The target is the co-chaperonin GroES from Cyanophyceae.

Target sequence: MAAVSLSVSTVQPLGDRVFVKVSAAEEKTAGGIFLPDNAKEKPQVGEIAAIGPGKRNDDGSRQDPEVKIGDKVLYSKYAGTDIKLGSEEYVLLSEKDILAIVQ

Starting minibinder: SSEAEREMMRKVAELAEKYRDEYPKEDIRELLHVLAQAIMQDLKEAAREGATEEDVREALEEFRSDNPKYSKVLKEFVEISLEFYRKLLEELQ

Predicted starting complex, target first:
């Protein structure tokens, strides 16, 4: 009996895009998390599940991603493009949508 | 399987352009690109494990039903994915 399930382990976003697993509950550090003064949207916490190769510069070189798989990140709740895969929810973001690494 | 993969990615890119105006706030092109990569890998494994086309269709329709916001574009995505799966099954013969 074959069970077909969708997996994100082989996903390779392009450029500076990242695929983030959305946390079911808002995560806070022991001391809390301070929002930037200009943030108008509630932040969301998620875990990096896949990353692109980095933004490509005009000269063909790449800017290495500043996040890595497994990082917990804060991002704007309404940023990106969300999709549900099985029992989990994911969001596709650009690096600019990431507010902080909380680990 | 290289030819089948290129055809799937081409059809997915065309599908994203067809629905671009229907999803103006979403990055539908990148979403479908990422989904196609995941689906192709999952379907290769399903083929090796002996899943039938009907098993695969059922799983893909469940995925579609979990994402009602994208139901229209995913309806076509399911058919593109099944076309890819049929080619995988032919190659395993």
């Amino acid at each position: 009996m074959a069970a077909v399930s969708l997996s994100v382990s082989t996903v390779q976003p392009l450029g500076d895009r990242v695929f983030v697993k959305v946390s079911a509950a808002e995560e806070k550090t022991a001391g809390g998390i301070f929002l930037p003064d200009n943030a108008k949207e509630k932040p969301q916490v998620g875990e990096i599940a896949a990353i692109g190769p980095g933004k490509r510069n005009d000269d063909g070189s790449r800017q290495d991603p500043e996040v890595k798989i497994g990082d917990k990140v804060l991002y704007s709740k309404y940023a990106g493009t969300d999709i549900k895969l099985g029992s989990e929810e994911y969001v596709l973001l650009s690096e600019k949508d990431i507010l902080a690494i909380v680990q | 399987s290289s030819e089948a993969e290129r055809e799937m990615m081409r059809k997915v890119a065309e599908l994203a352009e067809k629905y671009r105006d229907e999803y103006p706030k979403e990055d539908i092109r990148e979403l479908l690109h990422v989904l196609a990569q995941a689906i192709m890998q999952d379907l290769k494994e399903a083929a090796r494990e002996g899943a039938t086309e009907e098993d695969v269709r059922e799983a893909l329709e469940e995925f579609r039903s979990d994402n009602p916001k994208y139901s229209k574009v995913l309806k076509e995505f399911v058919e593109i994915s099944l076309e890819f799966y049929r080619k995988l099954l032919e190659e395993l013969q």

Every structure and every change in binding described here comes from prediction, not from measurement.

## Mutant 1

L35H/A51V/D55E/F63A underperforms the starting design in silico, so the starting design remains the template, the sequence on which new mutants are built. In it, binder L35 rests against target I83, and binder F63 against target L6, I83 and L85. Binder A51 and D55 only graze the target's N-terminus. The mutant cannot be placed reliably, so losing hydrophobic packing at positions 35 and 63 is only a plausible explanation.

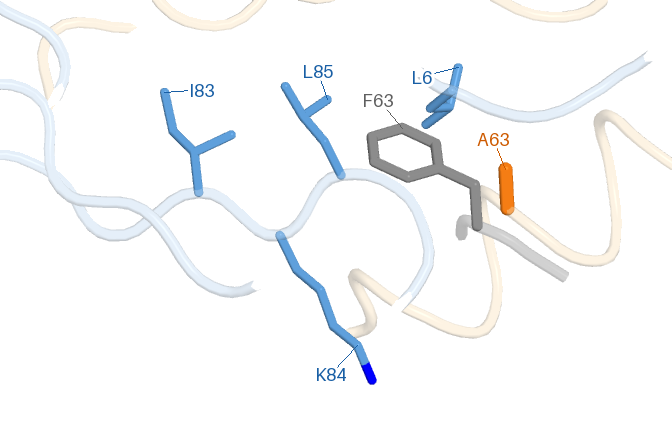
F63A beside target L6, I83, K84 and L85, with the old side chain in gray, the new one in orange and target residues in blue. In every panel, a dashed line is a polar contact in that particular model; the description keeps to bonds found in a majority of the models.

## Mutant 2

H33Y is predicted to be neutral, and the template stays. At this position on the binder's helix 2, histidine and tyrosine both lie against target L14. Either ring can cover a leucine, and the larger one apparently adds little.

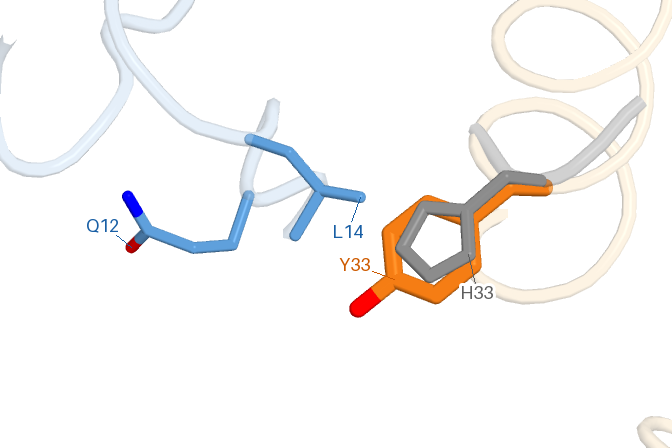
H33Y with target Q12 and L14.

## Mutant 3

H33Y/A36G/Q41N/F63L is favored by the calculation and becomes the template. The contacts do not explain why. Binder Y33 stays on target L14, and position 36 has no consistent partner before or after. Binder N41 gives up the glutamine's contact with target T10, while L63 on helix 3 only brushes target K84 and L85. Binder Q37 and D42 also lose their hydrogen bonds to the target backbone. H33Y was neutral alone, and no single replacement can take the credit.

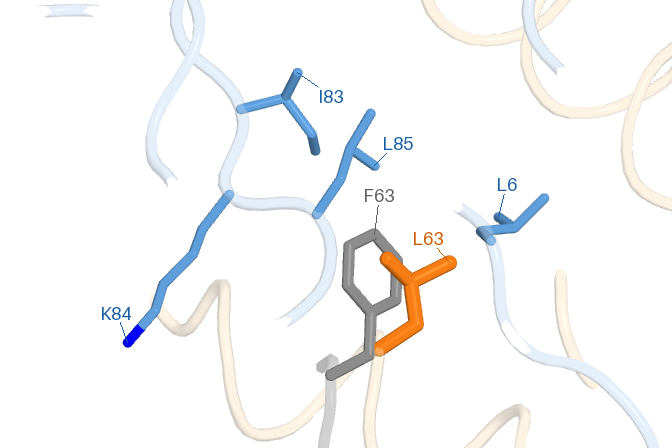
F63L next to target L6, I83, K84 and L85.

## Mutant 4

D42N outperforms the template in silico and is carried forward. The aspartate on helix 2 touches target L6; the asparagine keeps that contact and hydrogen-bonds to the backbone of target S7. An amide can donate as well as accept hydrogen bonds and costs less to bury than a carboxylate, which may suit this uncharged stretch. Further along, binder V34 gains contact with target P13, and binder Q37 meets target V11 and recovers its bond to the Q12 backbone.

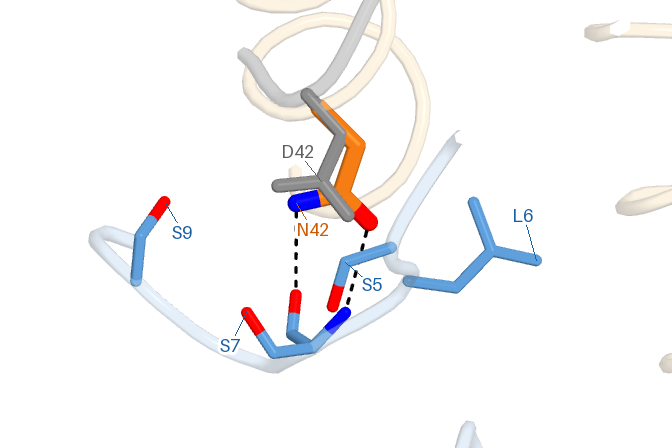
D42N near target S5, L6, S7 and S9, with the old binder laid onto the new pose.

## Mutant 5

Y33S/A38G/D55E/N67H is predicted to be strongly deleterious and is dropped. No dependable complex emerges, leaving only the old contacts as clues. Binder Y33 covers target L14, and binder N67, in a loop, sits against target I83 and K84 while hydrogen-bonding to the K84 backbone. Binder A38 and D55 make only marginal contact. Losing the ring or the amide could matter, as could loosening helix 2 with another glycine.

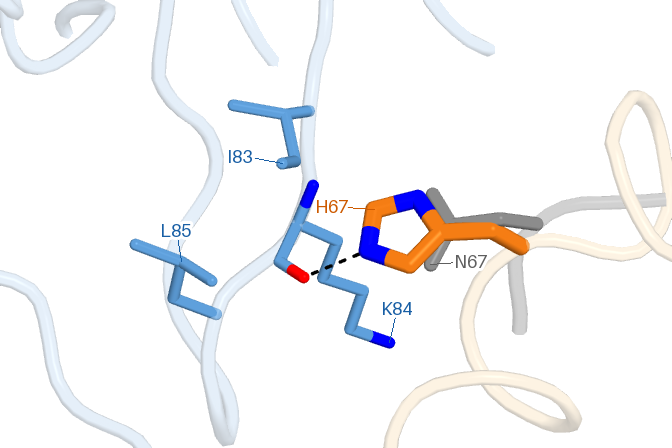
N67H with target I83, K84 and L85.

## Mutant 6

The calculation disfavors I39W/N41H/D55M/D66Q, so the template is unchanged. Each new side chain finds a partner: W39 adds target S5 to L6, M55 reaches target A2, and Q66 bonds to the backbone of target G86. H41 touches target T10 but lacks the asparagine's backbone hydrogen bond. Meanwhile, binder D27 loses its salt bridge to target R17, and binder V34 leaves target P13 and F19. The new contacts seem a poor trade for these.

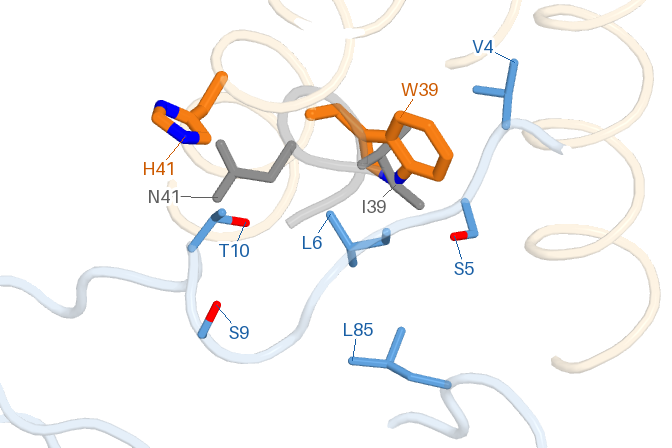
I39W/N41H among target V4, S5, L6, S9, T10 and L85.

## Mutant 7

V34N/L35Y underperforms by a wide margin in silico and is discarded. In the template, binder V34 fits against the nonpolar patch of target V11, P13 and F19, and binder L35 meets target I83. Asparagine would bring a polar group to that patch, and tyrosine may be too bulky for the leucine's space. Either could be responsible, and the mutant has no trustworthy pose to check.

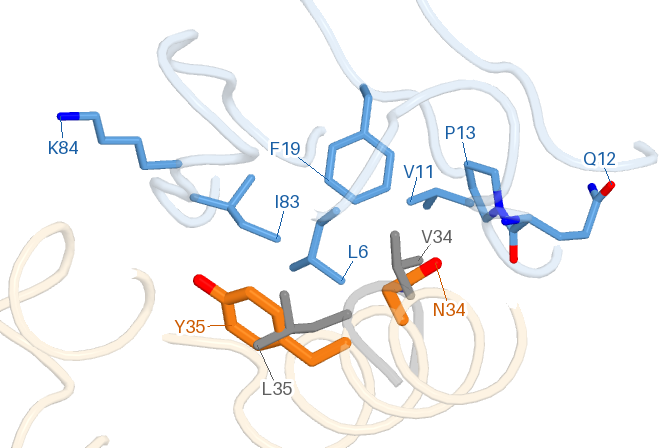
V34N/L35Y with target L6, V11, Q12, P13, F19, I83 and K84.

## Mutant 8

A38Q is disfavored by the calculation and is not kept. The alanine on helix 2 just skims target S7, V11 and L85. Glutamine contacts target S7, V8, S9 and V11, with hydrogen bonds to S7 and S9, while binder Q37 loses its packing against target Q12. The richer contacts do not account for the result. Perhaps fitting a long polar side chain here costs more than its hydrogen bonds return.

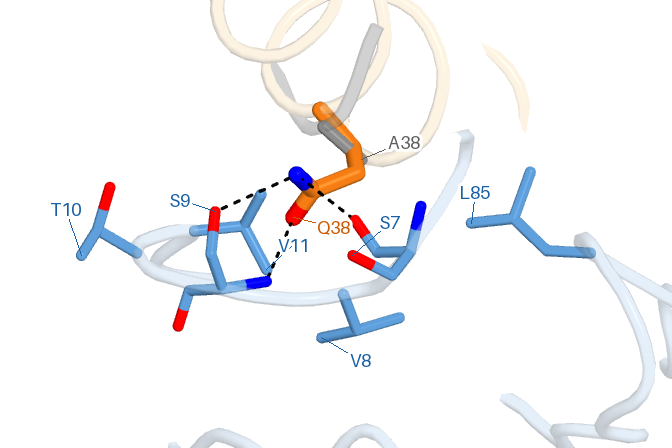
A38Q alongside target S7 through V11 and L85.

## Mutant 9

E30G/V56A is predicted to be strongly beneficial, and both replacements enter the template. Binder E30, on helix 2, contacts target L14, R17 and L92 and bonds to the L14 backbone, whereas glycine hardly reaches the target. Its neighbors gain instead: binder D27 now meets target L92, and binder R29 meets target L14. Binder N41 also bonds to target S9, although Q37 loses packing against target Q12.

Removing the glutamate may let the helix settle closer and avoid burying a charge between leucines. Binder position 56 only grazes target V4 either way, but its contribution cannot be separated out.

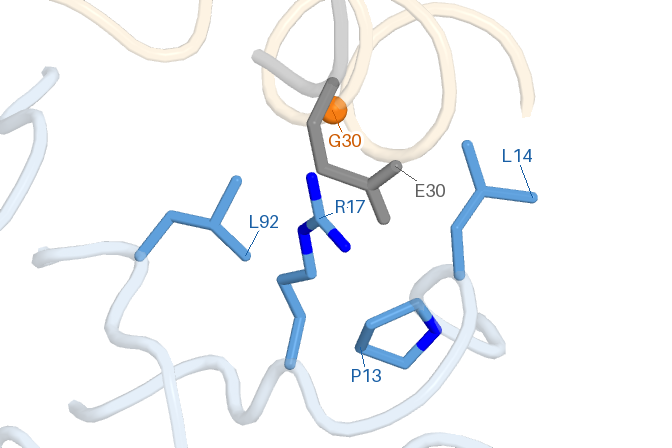
E30G facing target P13, L14, R17 and L92.

## Mutant 10

D55M performs on a par with the template in silico and is left out. The aspartate on helix 3 is scarcely in contact with target A3 and V4, while methionine lies against target M1 and A2. Chain ends are often mobile, so packing there may be worth little.

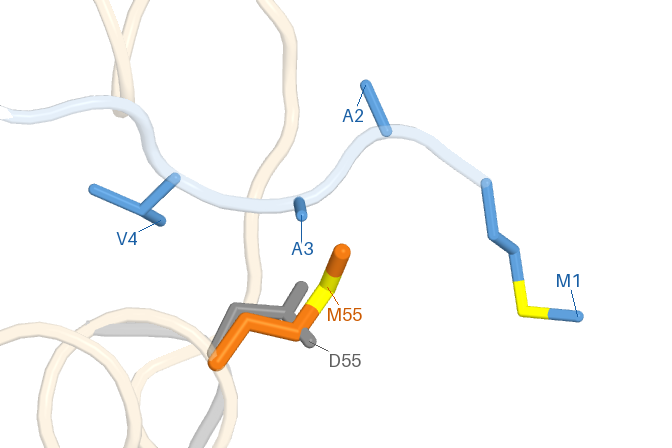
D55M near target M1, A2, A3 and V4.

## Mutant 11

The reversion N41Q is predicted to be neutral, so the binder keeps N41. Both amides hydrogen-bond to target S9 and the backbone of T10. Glutamine adds some packing against T10, with no evident benefit.

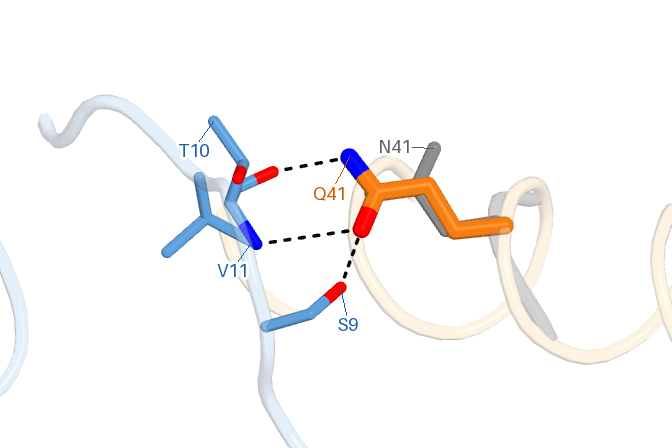
N41Q with target S9, T10 and V11.

## Mutant 12

L63F, another reversion, is neither favored nor disfavored by the calculation, and L63 stays. Leucine contacts target L85, whereas phenylalanine spreads across target L6, I83, K84 and L85, with binder L35 also picking up I83. In this template, the smaller hydrophobic side chain appears sufficient.

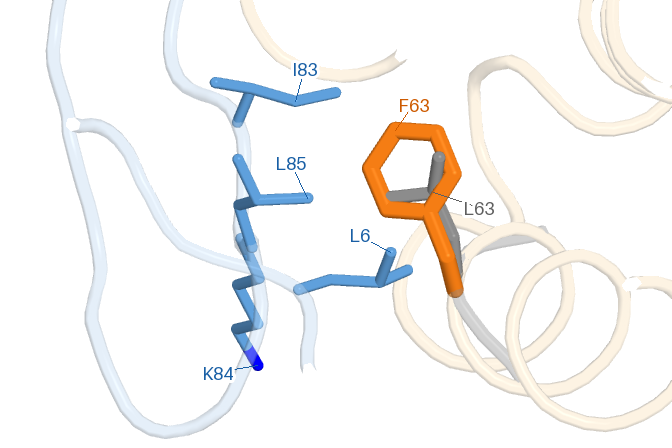
L63F against target L6, I83, K84 and L85.

## Mutant 13

Y33I/N42F/N67Q/Y70Q is heavily disfavored by the calculation and is set aside. Binder I33 still covers target L14. F42 retains target L6 but has no side-chain group to bond to the S7 backbone. In the binder's loop, Q67 preserves the bond to the backbone of target K84, yet neither Q67 nor Q70 rests on target I83 as its predecessor did.

Binder D27, R29 and V34 also lose target L92, L14 and P13, respectively. Uncovering I83 and losing the S7 bond are reasonable suspects, though neither is tested alone.

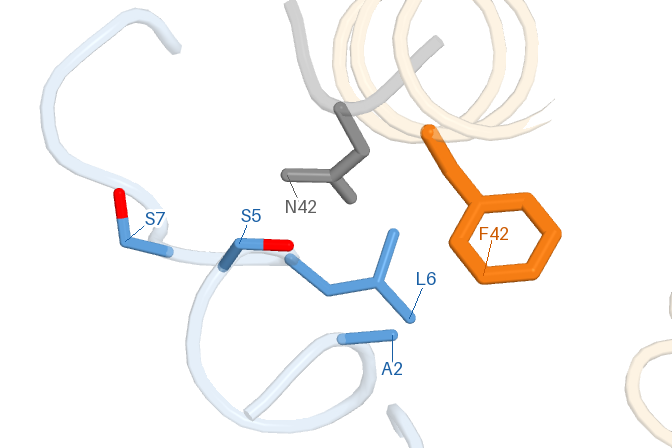
N42F beside target A2, S5, L6 and S7.

## Mutant 14

L31I/A59K roughly matches the template in silico, and neither replacement is adopted. Binder I31 keeps the leucine's contacts with target T81 and I83 and adds target L92, which binder D27 relinquishes. On helix 3, K59 touches target V4 and L6 just as alanine does, presumably through the nonpolar part of its side chain.

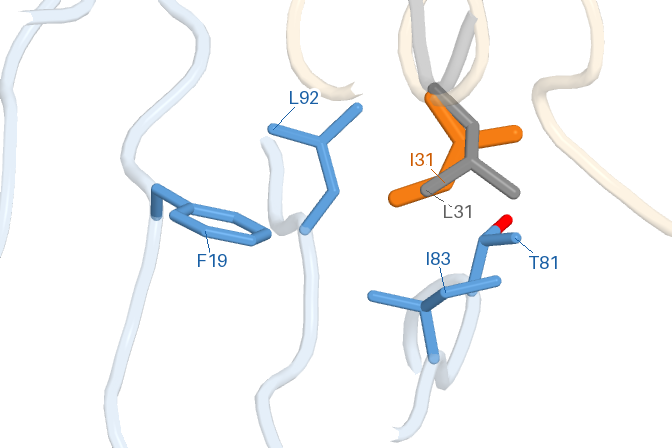
L31I with target F19, T81, I83 and L92.

## Mutant 15

L31V/I39W/N41S/D55Y is predicted to be deleterious, and the template stands. Binder V31 holds target T81 and I83 and adds L92, W39 stays on target L6, and Y55 reaches target M1 and V4. However, the short S41 loses the hydrogen bonds to target S9 and T10, and binder A46 and A59 part from target V4 and L6. As in mutant 6, a tryptophan at 39 coincides with loss of the amide at 41, so their effects remain entangled.

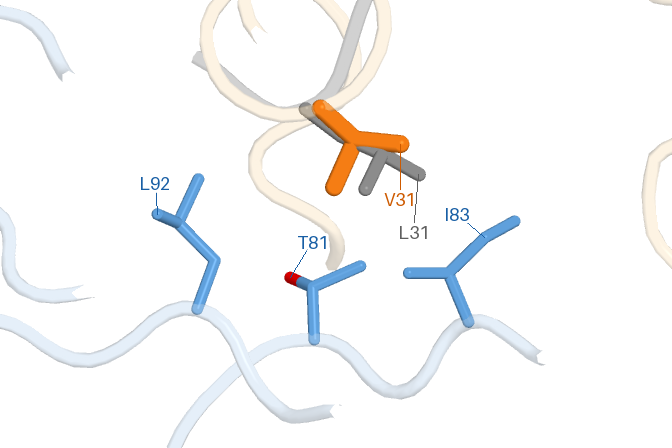
L31V next to target T81, I83 and L92.

## Mutant 16

R29K is predicted to be neutral, and arginine is retained. Both side chains lean on target L14 from helix 2. That contact probably depends on the aliphatic stem they share more than on the type of charged tip.

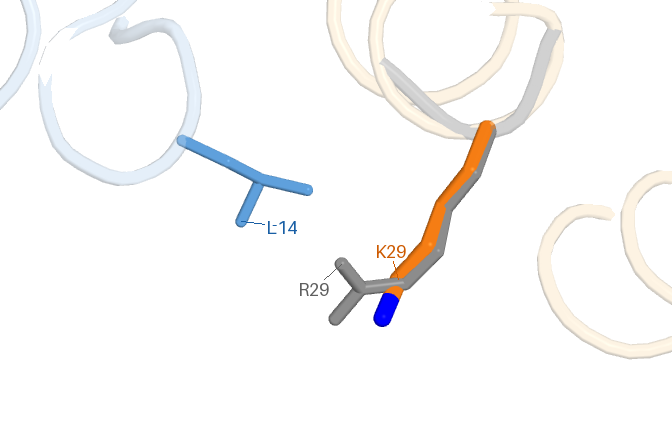
R29K beside target L14.

## Mutant 17

In silico, R29Y/A56E/A59V/N67D greatly underperforms the template and goes no further. It yields no reliable binding geometry. In the template, binder R29 lies on target L14, A56 and A59 face the target's N-terminal segment, and N67 bonds to the backbone of target K84. A charged aspartate cannot donate a side-chain hydrogen bond and may sit poorly beside target I83. Added bulk at the other positions could also contribute.

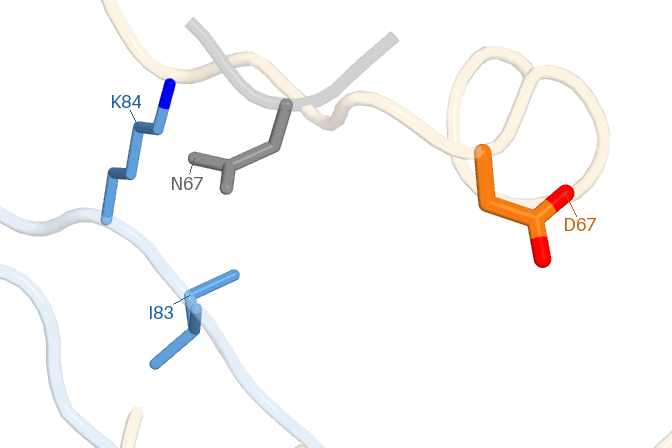
N67D near target I83 and K84, with the mutant laid onto the earlier design's pose.

## Mutant 18

The calculation disfavors D27E/G30A, and both replacements are dropped. From its loop, binder D27 forms a salt bridge with target R17, makes a backbone hydrogen bond to target T81 and touches target L92. Glutamate has the same charge but merely rests against T81, which binder E26 no longer contacts. Binder A30 now meets target R17. The longer acid may misplace its carboxylate, or the added methyl may obstruct the arginine.

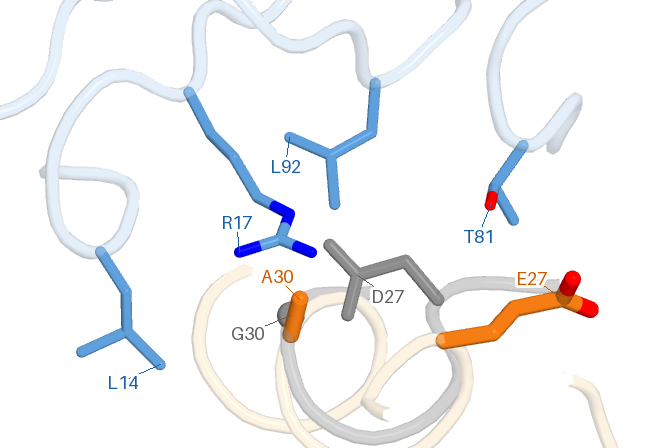
D27E/G30A among target L14, R17, T81 and L92.

## Mutant 19

L35W/L63Q/N67Y/Y70T is predicted to be highly deleterious, leaving the template in place. Binder W35 loses the leucine's contact with target L85. Q63 keeps L85, adds target L6 and bonds to the backbone of target K84. Binder Y67 also bonds to that backbone, but positions 67 and 70 both let go of target I83, and binder E26 and L31 leave target T81. Although binder V34 picks up target I83 and L92, this apparently cannot make up for the packing lost along the strand.

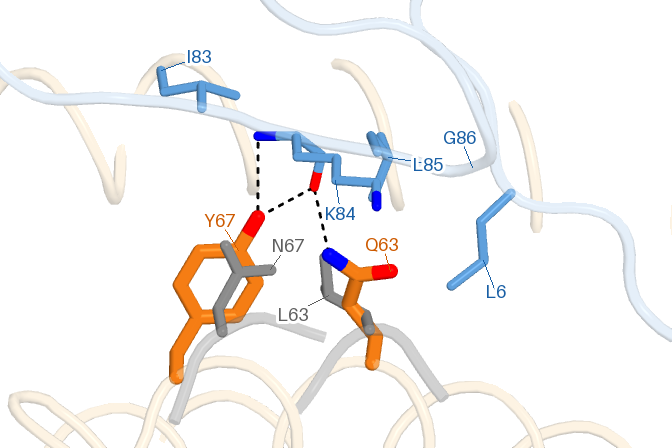
L63Q/N67Y with target L6, I83, K84, L85 and G86.

## The resulting design

The best design overall is mutant 9, which carries E30G/H33Y/A36G/Q41N/D42N/V56A/F63L. It far outperforms the starting design in silico, and its interface is predicted with confidence.

Final sequence: SSEAEREMMRKVAELAEKYRDEYPKEDIRGLLYVLGQAIMNNLKEAAREGATEEDAREALEELRSDNPKYSKVLKEFVEISLEFYRKLLEELQ

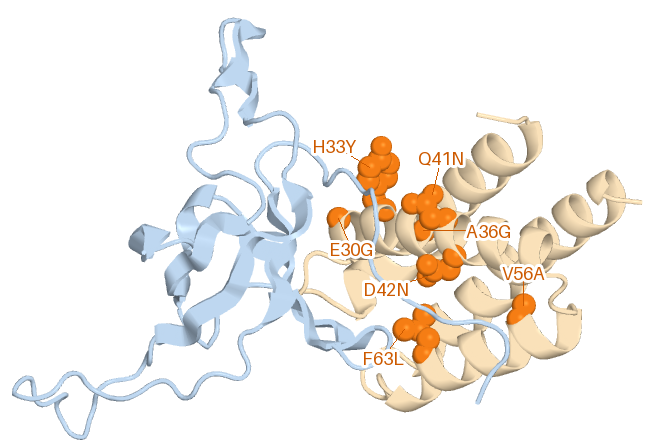
The whole final complex, with the target in pale blue, the binder in pale orange and side chains that differ from the start as orange spheres.

## What this target wants

The predictions favor medium-sized hydrophobic side chains along the binder's helices: L31 on target T81 and I83, V34 on target V11, P13 and F19, L35 on target L85, and I39 on target L6. Binder position 63 accepts leucine or phenylalanine, and position 31 appears to tolerate isoleucine. Target L14 can be covered by arginine or lysine at 29 and histidine or tyrosine at 33.

Around that core, they favor binder D27 paired with target R17, and neutral amides that bond to the target's backbone: Q37 to Q12, asparagine or glutamine at 41 to T10, N42 to S7, and N67 to K84. Binder N67 and Y70 also cover target I83. Every mutant replacing N67 is strongly disfavored, though always with other replacements present. Small residues are preferred at binder position 38 and probably at 30, where glycine arrived together with V56A.

The calculations argue against aspartate at binder position 42 and glutamine at 38. Less directly, the combined mutants warn against a polar residue at 34, aromatic rings at 35 or tryptophan at 39, a longer acid at 27, and losing the ring at 70. Extra packing on the target's first few residues brings no predicted gain.